The target, a bacterial DUF6883 domain-containing protein: MKIPNANKAVIDSEKLHNYILSPVHPVGRFKAAFFKKLGYSTNNWKVLEQDLRNQILSQNVNEVKLTRYGRKFIIKGFLRGPPKKTVQIVTVWAIIKGENIPRFITAYPGE

The starting design, a 93-residue minibinder: MDERLRYLRKGFESLLEFLIKRSIKNGDFKNAKKLKKLLKKLKKVSKKDLSDDEVYDDFKEIADEFFDFTKENLGPFSDDFYYFMWEIVFFLE

Co-folded model of the target and the binder:
Amino acid sequence: MKIPNANKAVIDSEKLHNYILSPVHPVGRFKAAFFKKLGYSTNNWKVLEQDLRNQILSQNVNEVKLTRYGRKFIIKGFLRGPPKKTVQIVTVWAIIKGENIPRFITAYPGE
Amino acid sequence: MDERLRYLRKGFESLLEFLIKRSIKNGDFKNAKKLKKLLKKLKKVSKKDLSDDEVYDDFKEIADEFFDFTKENLGPFSDDFYYFMWEIVFFLE
């Protein structure tokens, strides 16, 4: 089963640029270090957005859970970065209560 | 136990350390003291094996205490850590 309305998913650009890929954010820097190994930085944050859309949202959902805030979706999959390095990641998406589109919450290294 | 929890504990420790330093720099020693107590609790949980059945519940208790703290002190925390707080929320749900 694929995530509903995958083609309409929201991936917050400020989250990618200022948090996920930021080497100076007090917490986000740990994610930034991981993504840098895959070839992603604040300079090419749009490439990460495109790769999440094209490579991750196209995969089957591994876990769905109803929460107080809506539906949580876990997609475990492979992400191939710009230098053609592939790793496994775990991504978290949510369809917030009252809405019908998935929103990107975060990503973690796989395994 | 989930490797996501390992990542979240590391990030949470870094967040608390950052907020303690900011609180001291701003002269808010009451907030710094509360955050130091919370960091001490978190470091004890971080020493536990991820296979420990109590690790999730201990982490949740610390997270809930932190969320209560942020409700009382929203000004200093505006949007800097909004994304990480939601990561914790969706992990615990």

The binder meets the target with its first and fourth helices. Helix 1 runs from the target's P26, V27 and F30 to its Y108, P109 and E111. Helix 4 lies against the target's H25, crosses a patch formed by Y19, K31 and T106, and ends by Y69, K72, A94 and I105. The binder's last residue, E93, forms a salt bridge with the target's R68.

All structures and outcomes here are computed, so each verdict reflects a predicted interface and never a laboratory measurement. Every mutant is built on and compared with the reference, the best design so far, which is initially the starting design. Substitutions always refer to the binder.

We begin with F84Y. In helix 4, F84 packs against the target's Y19 and V27. Predicted binding is weaker, and the reference stays. The tyrosine keeps V27 but loses Y19, while the binder's D79 comes close to the target's E14, a like charge. The added hydroxyl probably fits poorly in a spot suited to a plain hydrophobic ring.

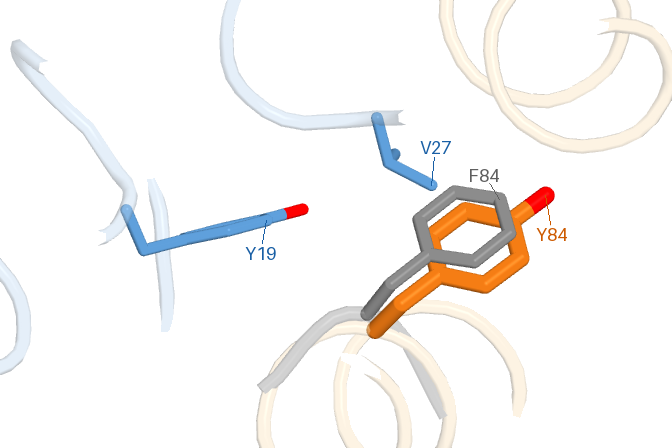
F84Y beside the target's Y19 and V27; in the close-ups the old side chain is gray, the new one orange and target residues blue. In every panel, a dashed line is a polar contact in that particular model; the text counts only contacts that most of the models share.

F84L puts a branched aliphatic side chain in place of the same ring between the target's Y19 and V27. By the model, this mutant is far less likely to bind. Leucine still reaches both partners, but the binder's Y7 and L8 lose their packing on the target's Y108. A smaller side chain may seat the binder differently, with effects as far away as helix 1.

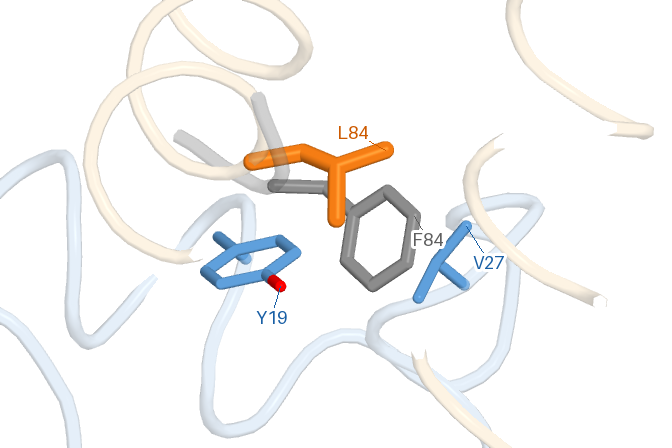
F84L with the target's Y19 and V27.

R4M takes us to helix 1, where R4 rests on the target's Y108. Predicted binding is about the same, so the arginine is retained. Methionine keeps Y108 and adds the target's V90, although the binder's E3 slips off the target's E111. The extra hydrophobic contact brings no net gain.

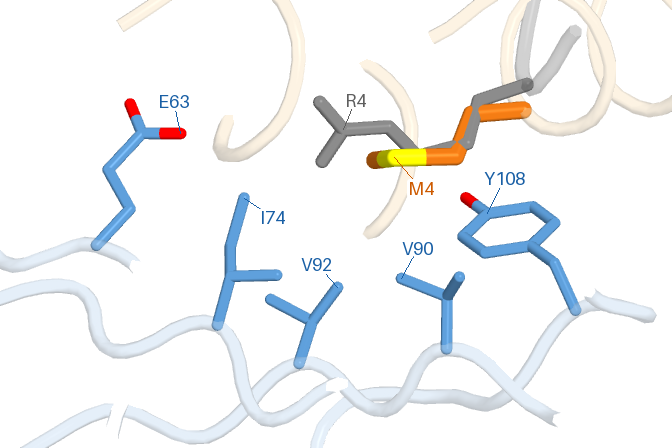
R4M among the target's E63, I74, V90, V92 and Y108.

Next is F90W, near the end of helix 4. F90 packs against the target's Y69, K72, A94 and I105, and its backbone hydrogen-bonds to K72. The model predicts stronger binding, and F90W becomes the reference. Tryptophan keeps the same partners, and its larger ring plausibly fills the space among them more fully. Elsewhere, the binder's D80 gains a side-chain hydrogen bond to the target's H25, while a few contacts made by the binder's E3, Y7 and E93 are lost.

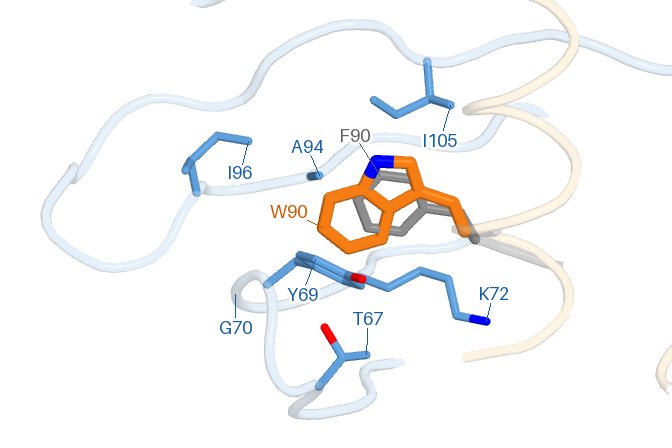
F90W with the target's T67, Y69, G70, K72, A94, I96 and I105.

With W90 in place, F84L again replaces the phenylalanine that lies on the target's Y19 and V27. Predicted binding is much weaker. Here leucine holds only V27, and its neighbors suffer too: the binder's Y83 no longer packs on the target's E14, nor the binder's E87 on the target's Y108. The ring at 84 seems to support the packing around it.

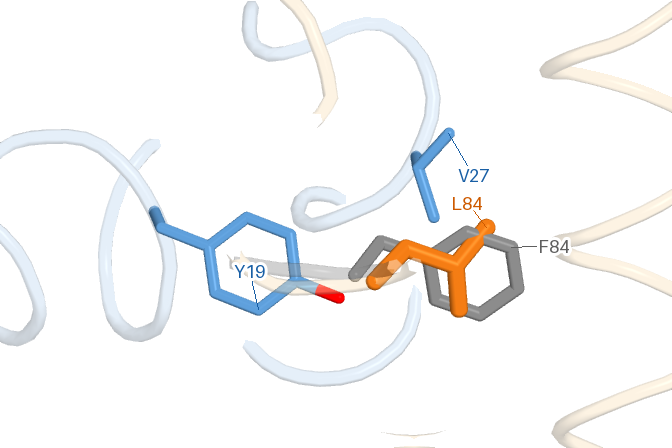
F84L in the W90 background, with the target's Y19 and V27.

E87K reverses a charge in the middle of helix 4. E87 hydrogen-bonds to the target's Y19, T106 and Y108, packs against T106 and Y108, and forms a salt bridge with K31. The mutant is far less likely to bind, according to the model, which finds no reliable placement for it. We therefore have no new contacts to read. Lysine cannot accept those hydrogen bonds, and it would probably bring a positive charge up to the target's K31.

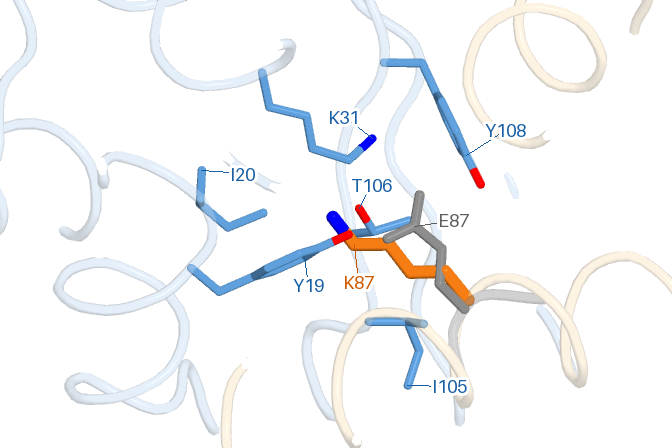
E87K laid onto the reference's pose, with the target's Y19, I20, K31, I105, T106 and Y108.

E87S offers a small, neutral hydroxyl where the glutamate engages the target's Y19, K31, T106 and Y108. Again predicted binding is far weaker, and the binder's position is uncertain. Serine introduces no positive charge, so repulsion cannot be the whole explanation at this position. It likely lacks both the reach and the negative charge that these partners call for.

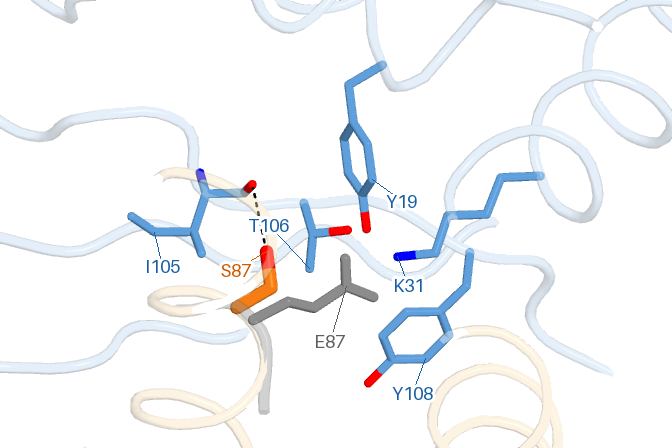
E87S with the target's Y19, K31, I105, T106 and Y108.

L8W enlarges a helix 1 residue that, in the reference, only grazes the target's Y108. The result is much weaker predicted binding. Tryptophan finds no lasting partner on the target. The binder's L15 gains contact with the target's V27, but the binder's D80 and F81 lose their packing on the target's H25, and F81 also leaves P26. The bulk may disturb how the binder's helices sit together.

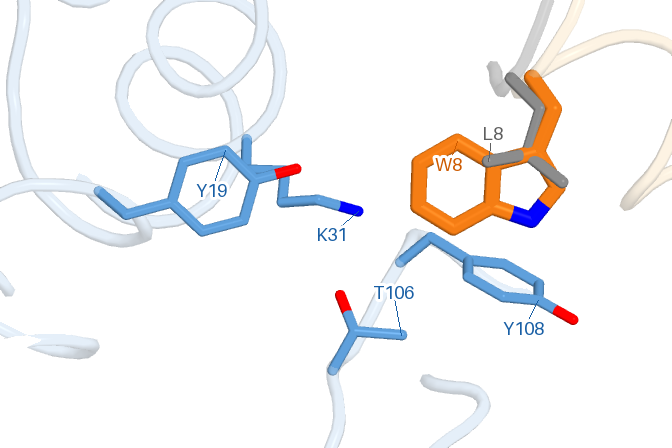
L8W with the target's Y19, K31, T106 and Y108.

E87M exchanges the glutamate bonded to the target's Y19, K31, T106 and Y108 for a nonpolar side chain of similar length. By the model, binding becomes far less likely, and no dependable arrangement of the complex emerges. Length alone is apparently not enough: methionine has no carboxylate to pair with the lysine or to satisfy the surrounding hydroxyls.

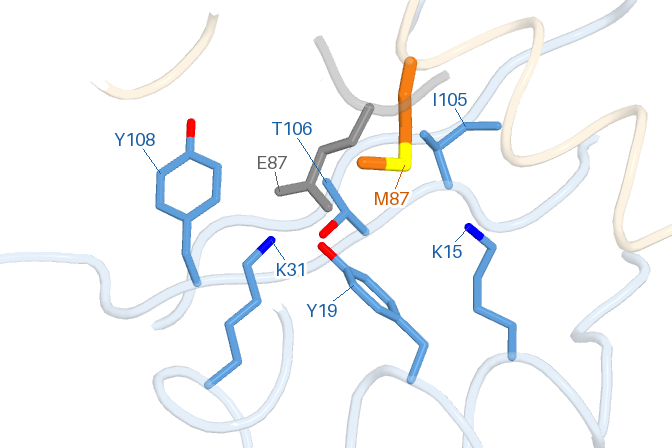
E87M with the target's K15, Y19, K31, I105, T106 and Y108.

Consider F12L, at a helix 1 position with no persistent contact to the target. Predicted binding is essentially unchanged, and the reference keeps F12. Leucine stays clear of the target as well. Exchanging one hydrophobic residue for another here seems to leave the binding face undisturbed.

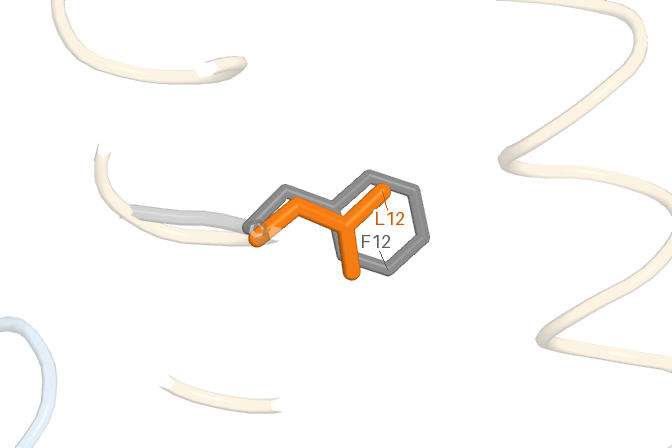
F12L, with no target residue near enough to be drawn.

E3V lies near the start of helix 1, where the reference holds E3 close to the target's E111, another negative charge. Predicted binding is stronger, and E3V/F90W is now the reference. Valine packs against E111, with no other contact changes evident. The likely reason is that an electrostatic repulsion has given way to a modest packing contact.

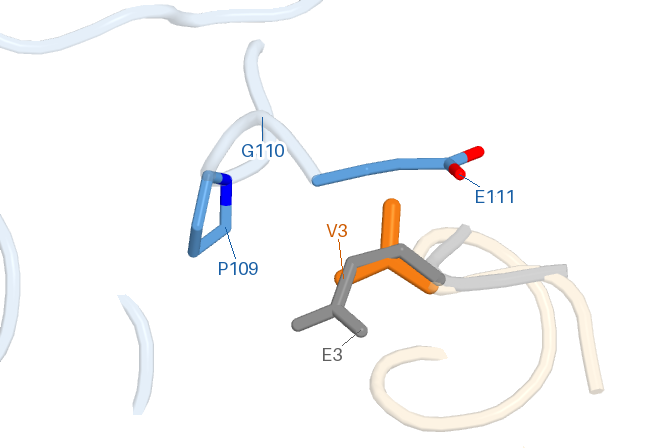
E3V beside the target's P109, G110 and E111.

R4M now sits next to V3, replacing the arginine that packs on the target's Y108. This time the model rates the mutant less likely to bind. Methionine touches the target's I74, V90 and Y108, but the binder's D80 loses its side-chain hydrogen bond to the target's H25. That bond was absent from the starting design, which might explain why the substitution cost nothing there. In neither background does the added hydrophobic contact pay off.

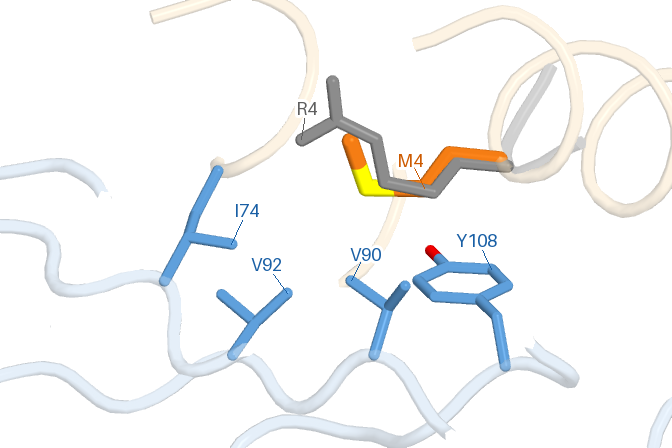
R4M in the V3/W90 background, with the target's I74, V90, V92 and Y108.

F18Y adds a hydroxyl to the helix 1 ring that lies on the target's P26. The model sees little difference in binding, so F18 remains. Tyrosine packs on P26 just as phenylalanine does. Aromatic rings sit well against proline, and the hydroxyl presumably has room here without finding a partner.

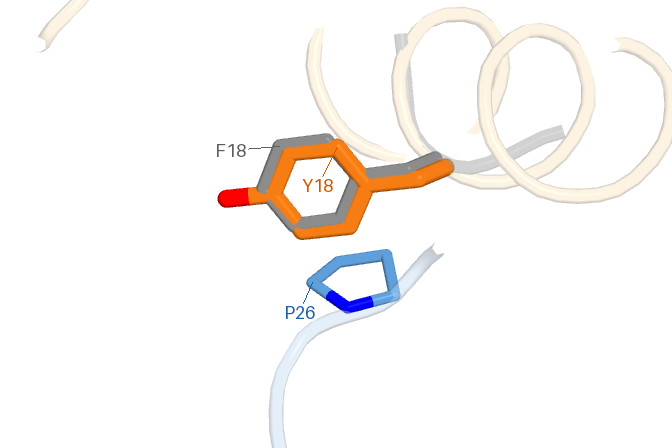
F18Y with the target's P26.

K10N shortens a helix 1 side chain that packs against the target's F30. Binding is predicted to be weaker. Asparagine only brushes F30, and the side-chain hydrogen bond from the binder's D80 to the target's H25 disappears. Lysine's long hydrocarbon stem probably covers the ring in a way that a short amide cannot.

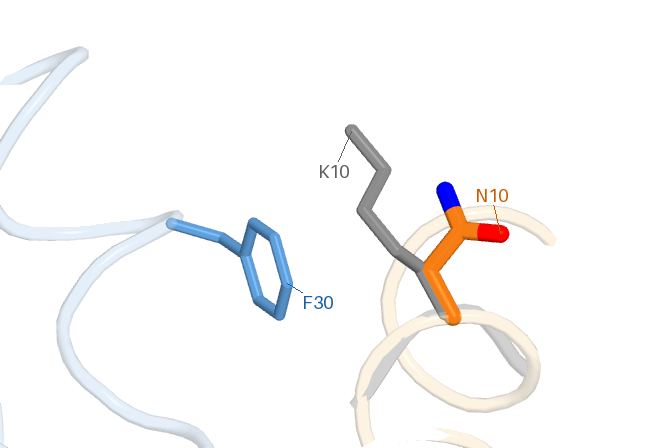
K10N with the target's F30.

L8W is also tested on E3V/F90W, where L8 again makes only slight contact with the target's Y108. Predicted binding falls sharply. Tryptophan does no more than graze Y108, while the binder's D80 and F81 stop packing on the target's H25 and D80 loses its side-chain hydrogen bond there. As before, the lost contacts lie in helix 4, which suggests an indirect effect of crowding.

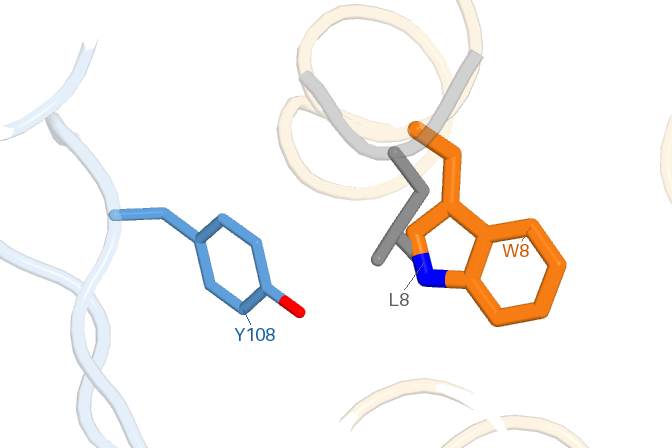
L8W in the V3/W90 background, with the target's Y108.

E87H places an imidazole where the carboxylate meets the target's Y19, K31, T106 and Y108. The mutant is much less likely to bind in the model, and its placement on the target is unresolved. Histidine can form hydrogen bonds, but it differs in shape and carries no negative charge. Together with lysine, serine and methionine, it points to a need for the acidic group.

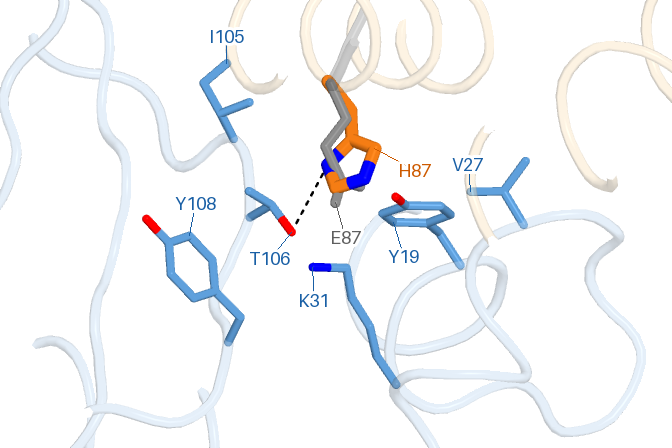
E87H with the target's Y19, V27, K31, I105, T106 and Y108.

F84L, made on the current reference, once more removes the ring that contacts the target's Y19 and V27. Predicted binding is weaker, though by less than in the earlier backgrounds. Leucine retains only V27, and the binder's D80 and F81 lose packing on the target's H25, along with the D80 side-chain hydrogen bond. The lost contacts vary between backgrounds, but the consistent direction suggests that phenylalanine's shape matters.

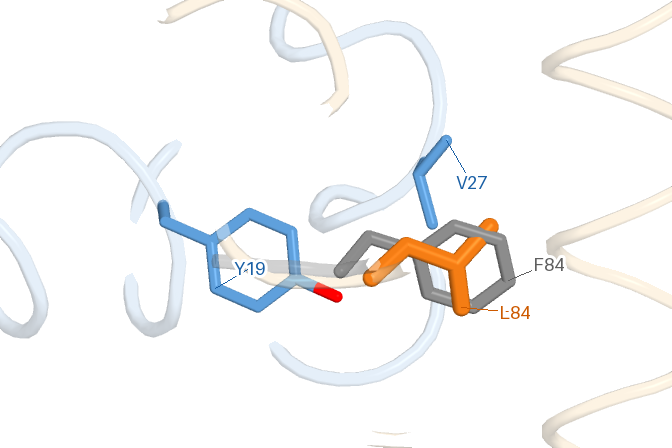
F84L in the V3/W90 background, with the target's Y19 and V27.

L8F puts a single aromatic ring in place of the leucine that skims the target's Y108. By the model, it is less likely to bind, with a milder penalty than tryptophan's. Phenylalanine makes no sustained target contact. The binder's V3 gains the target's P109, but its D80 and F81 lose contacts with the target's H25, and its W86 leaves the target's Y69. This fits a cost that grows with bulk at position 8.

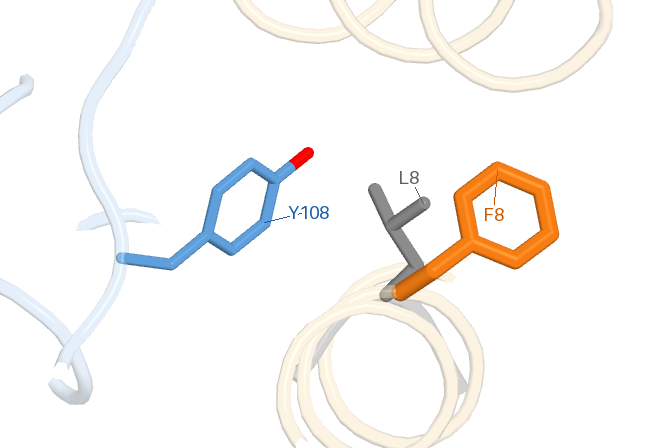
L8F with the target's Y108.

S14G removes a helix 1 side chain that hydrogen-bonds to the target's R29 and P26 backbone and packs on its F30. Predicted binding stays about level, and the reference is unchanged. Glycine makes only glancing contact with the target's P26 and V27. Hydrogen bonds from the binder's D80 backbone to the target's H25, and from the binder's E87 to the target's Y108, also disappear. The contacts do not explain why these losses cost so little.

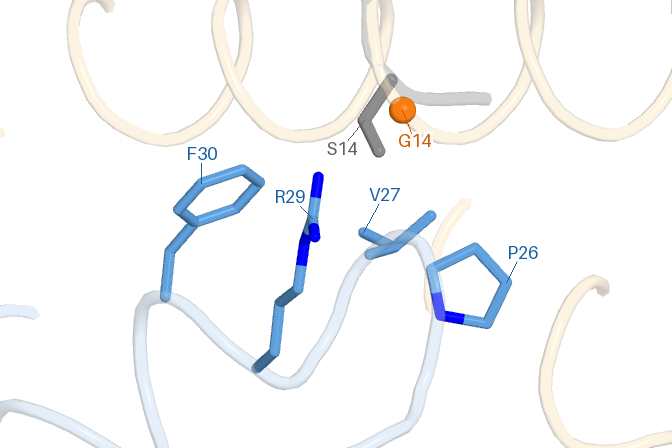
S14G with the target's P26, V27, R29 and F30.

The best design overall is E3V/F90W, which has a confidently modelled interface and stronger predicted binding than the start. Its sequence is: MDVRLRYLRKGFESLLEFLIKRSIKNGDFKNAKKLKKLLKKLKKVSKKDLSDDEVYDDFKEIADEFFDFTKENLGPFSDDFYYFMWEIVWFLE

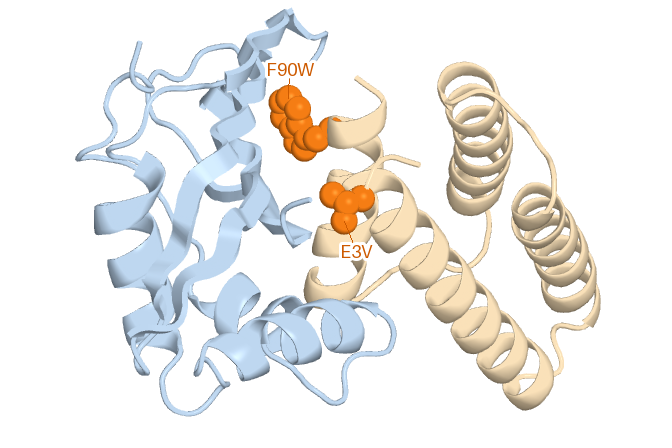
The final complex, with the target in pale blue, the binder in pale orange and the substituted side chains, V3 and W90, as orange spheres.

What does this target want from a binder? The predictions favor an interface anchored by helix 4. Position 87 calls for glutamate, facing the target's K31 and the hydroxyls of Y19, T106 and Y108; no replacement tried is tolerated. Position 84 favors phenylalanine against the target's Y19 and V27, over both tyrosine and leucine. Position 90 favors the large ring of tryptophan, which in the final model contacts the target's T67, Y69, G70, K72, A94, I96 and I105. The binder's D80 and F81 are never substituted, but their contacts with the target's H25 erode in several mutants predicted to bind more weakly, so they look worth preserving.

Along helix 1, the predictions favor uncharged valine over glutamate at position 3, beside the target's E111, and the long side chains of R4 and K10 against the target's Y108 and F30. Positions 12, 14 and 18 accept the substitutions tried without benefit. The changes to avoid, by the model, are removing the acid at 87, altering the ring at 84, shortening the side chain at 10 and putting an aromatic in place of L8, a residue that has little contact with the target yet appears to influence how the binder sits on it.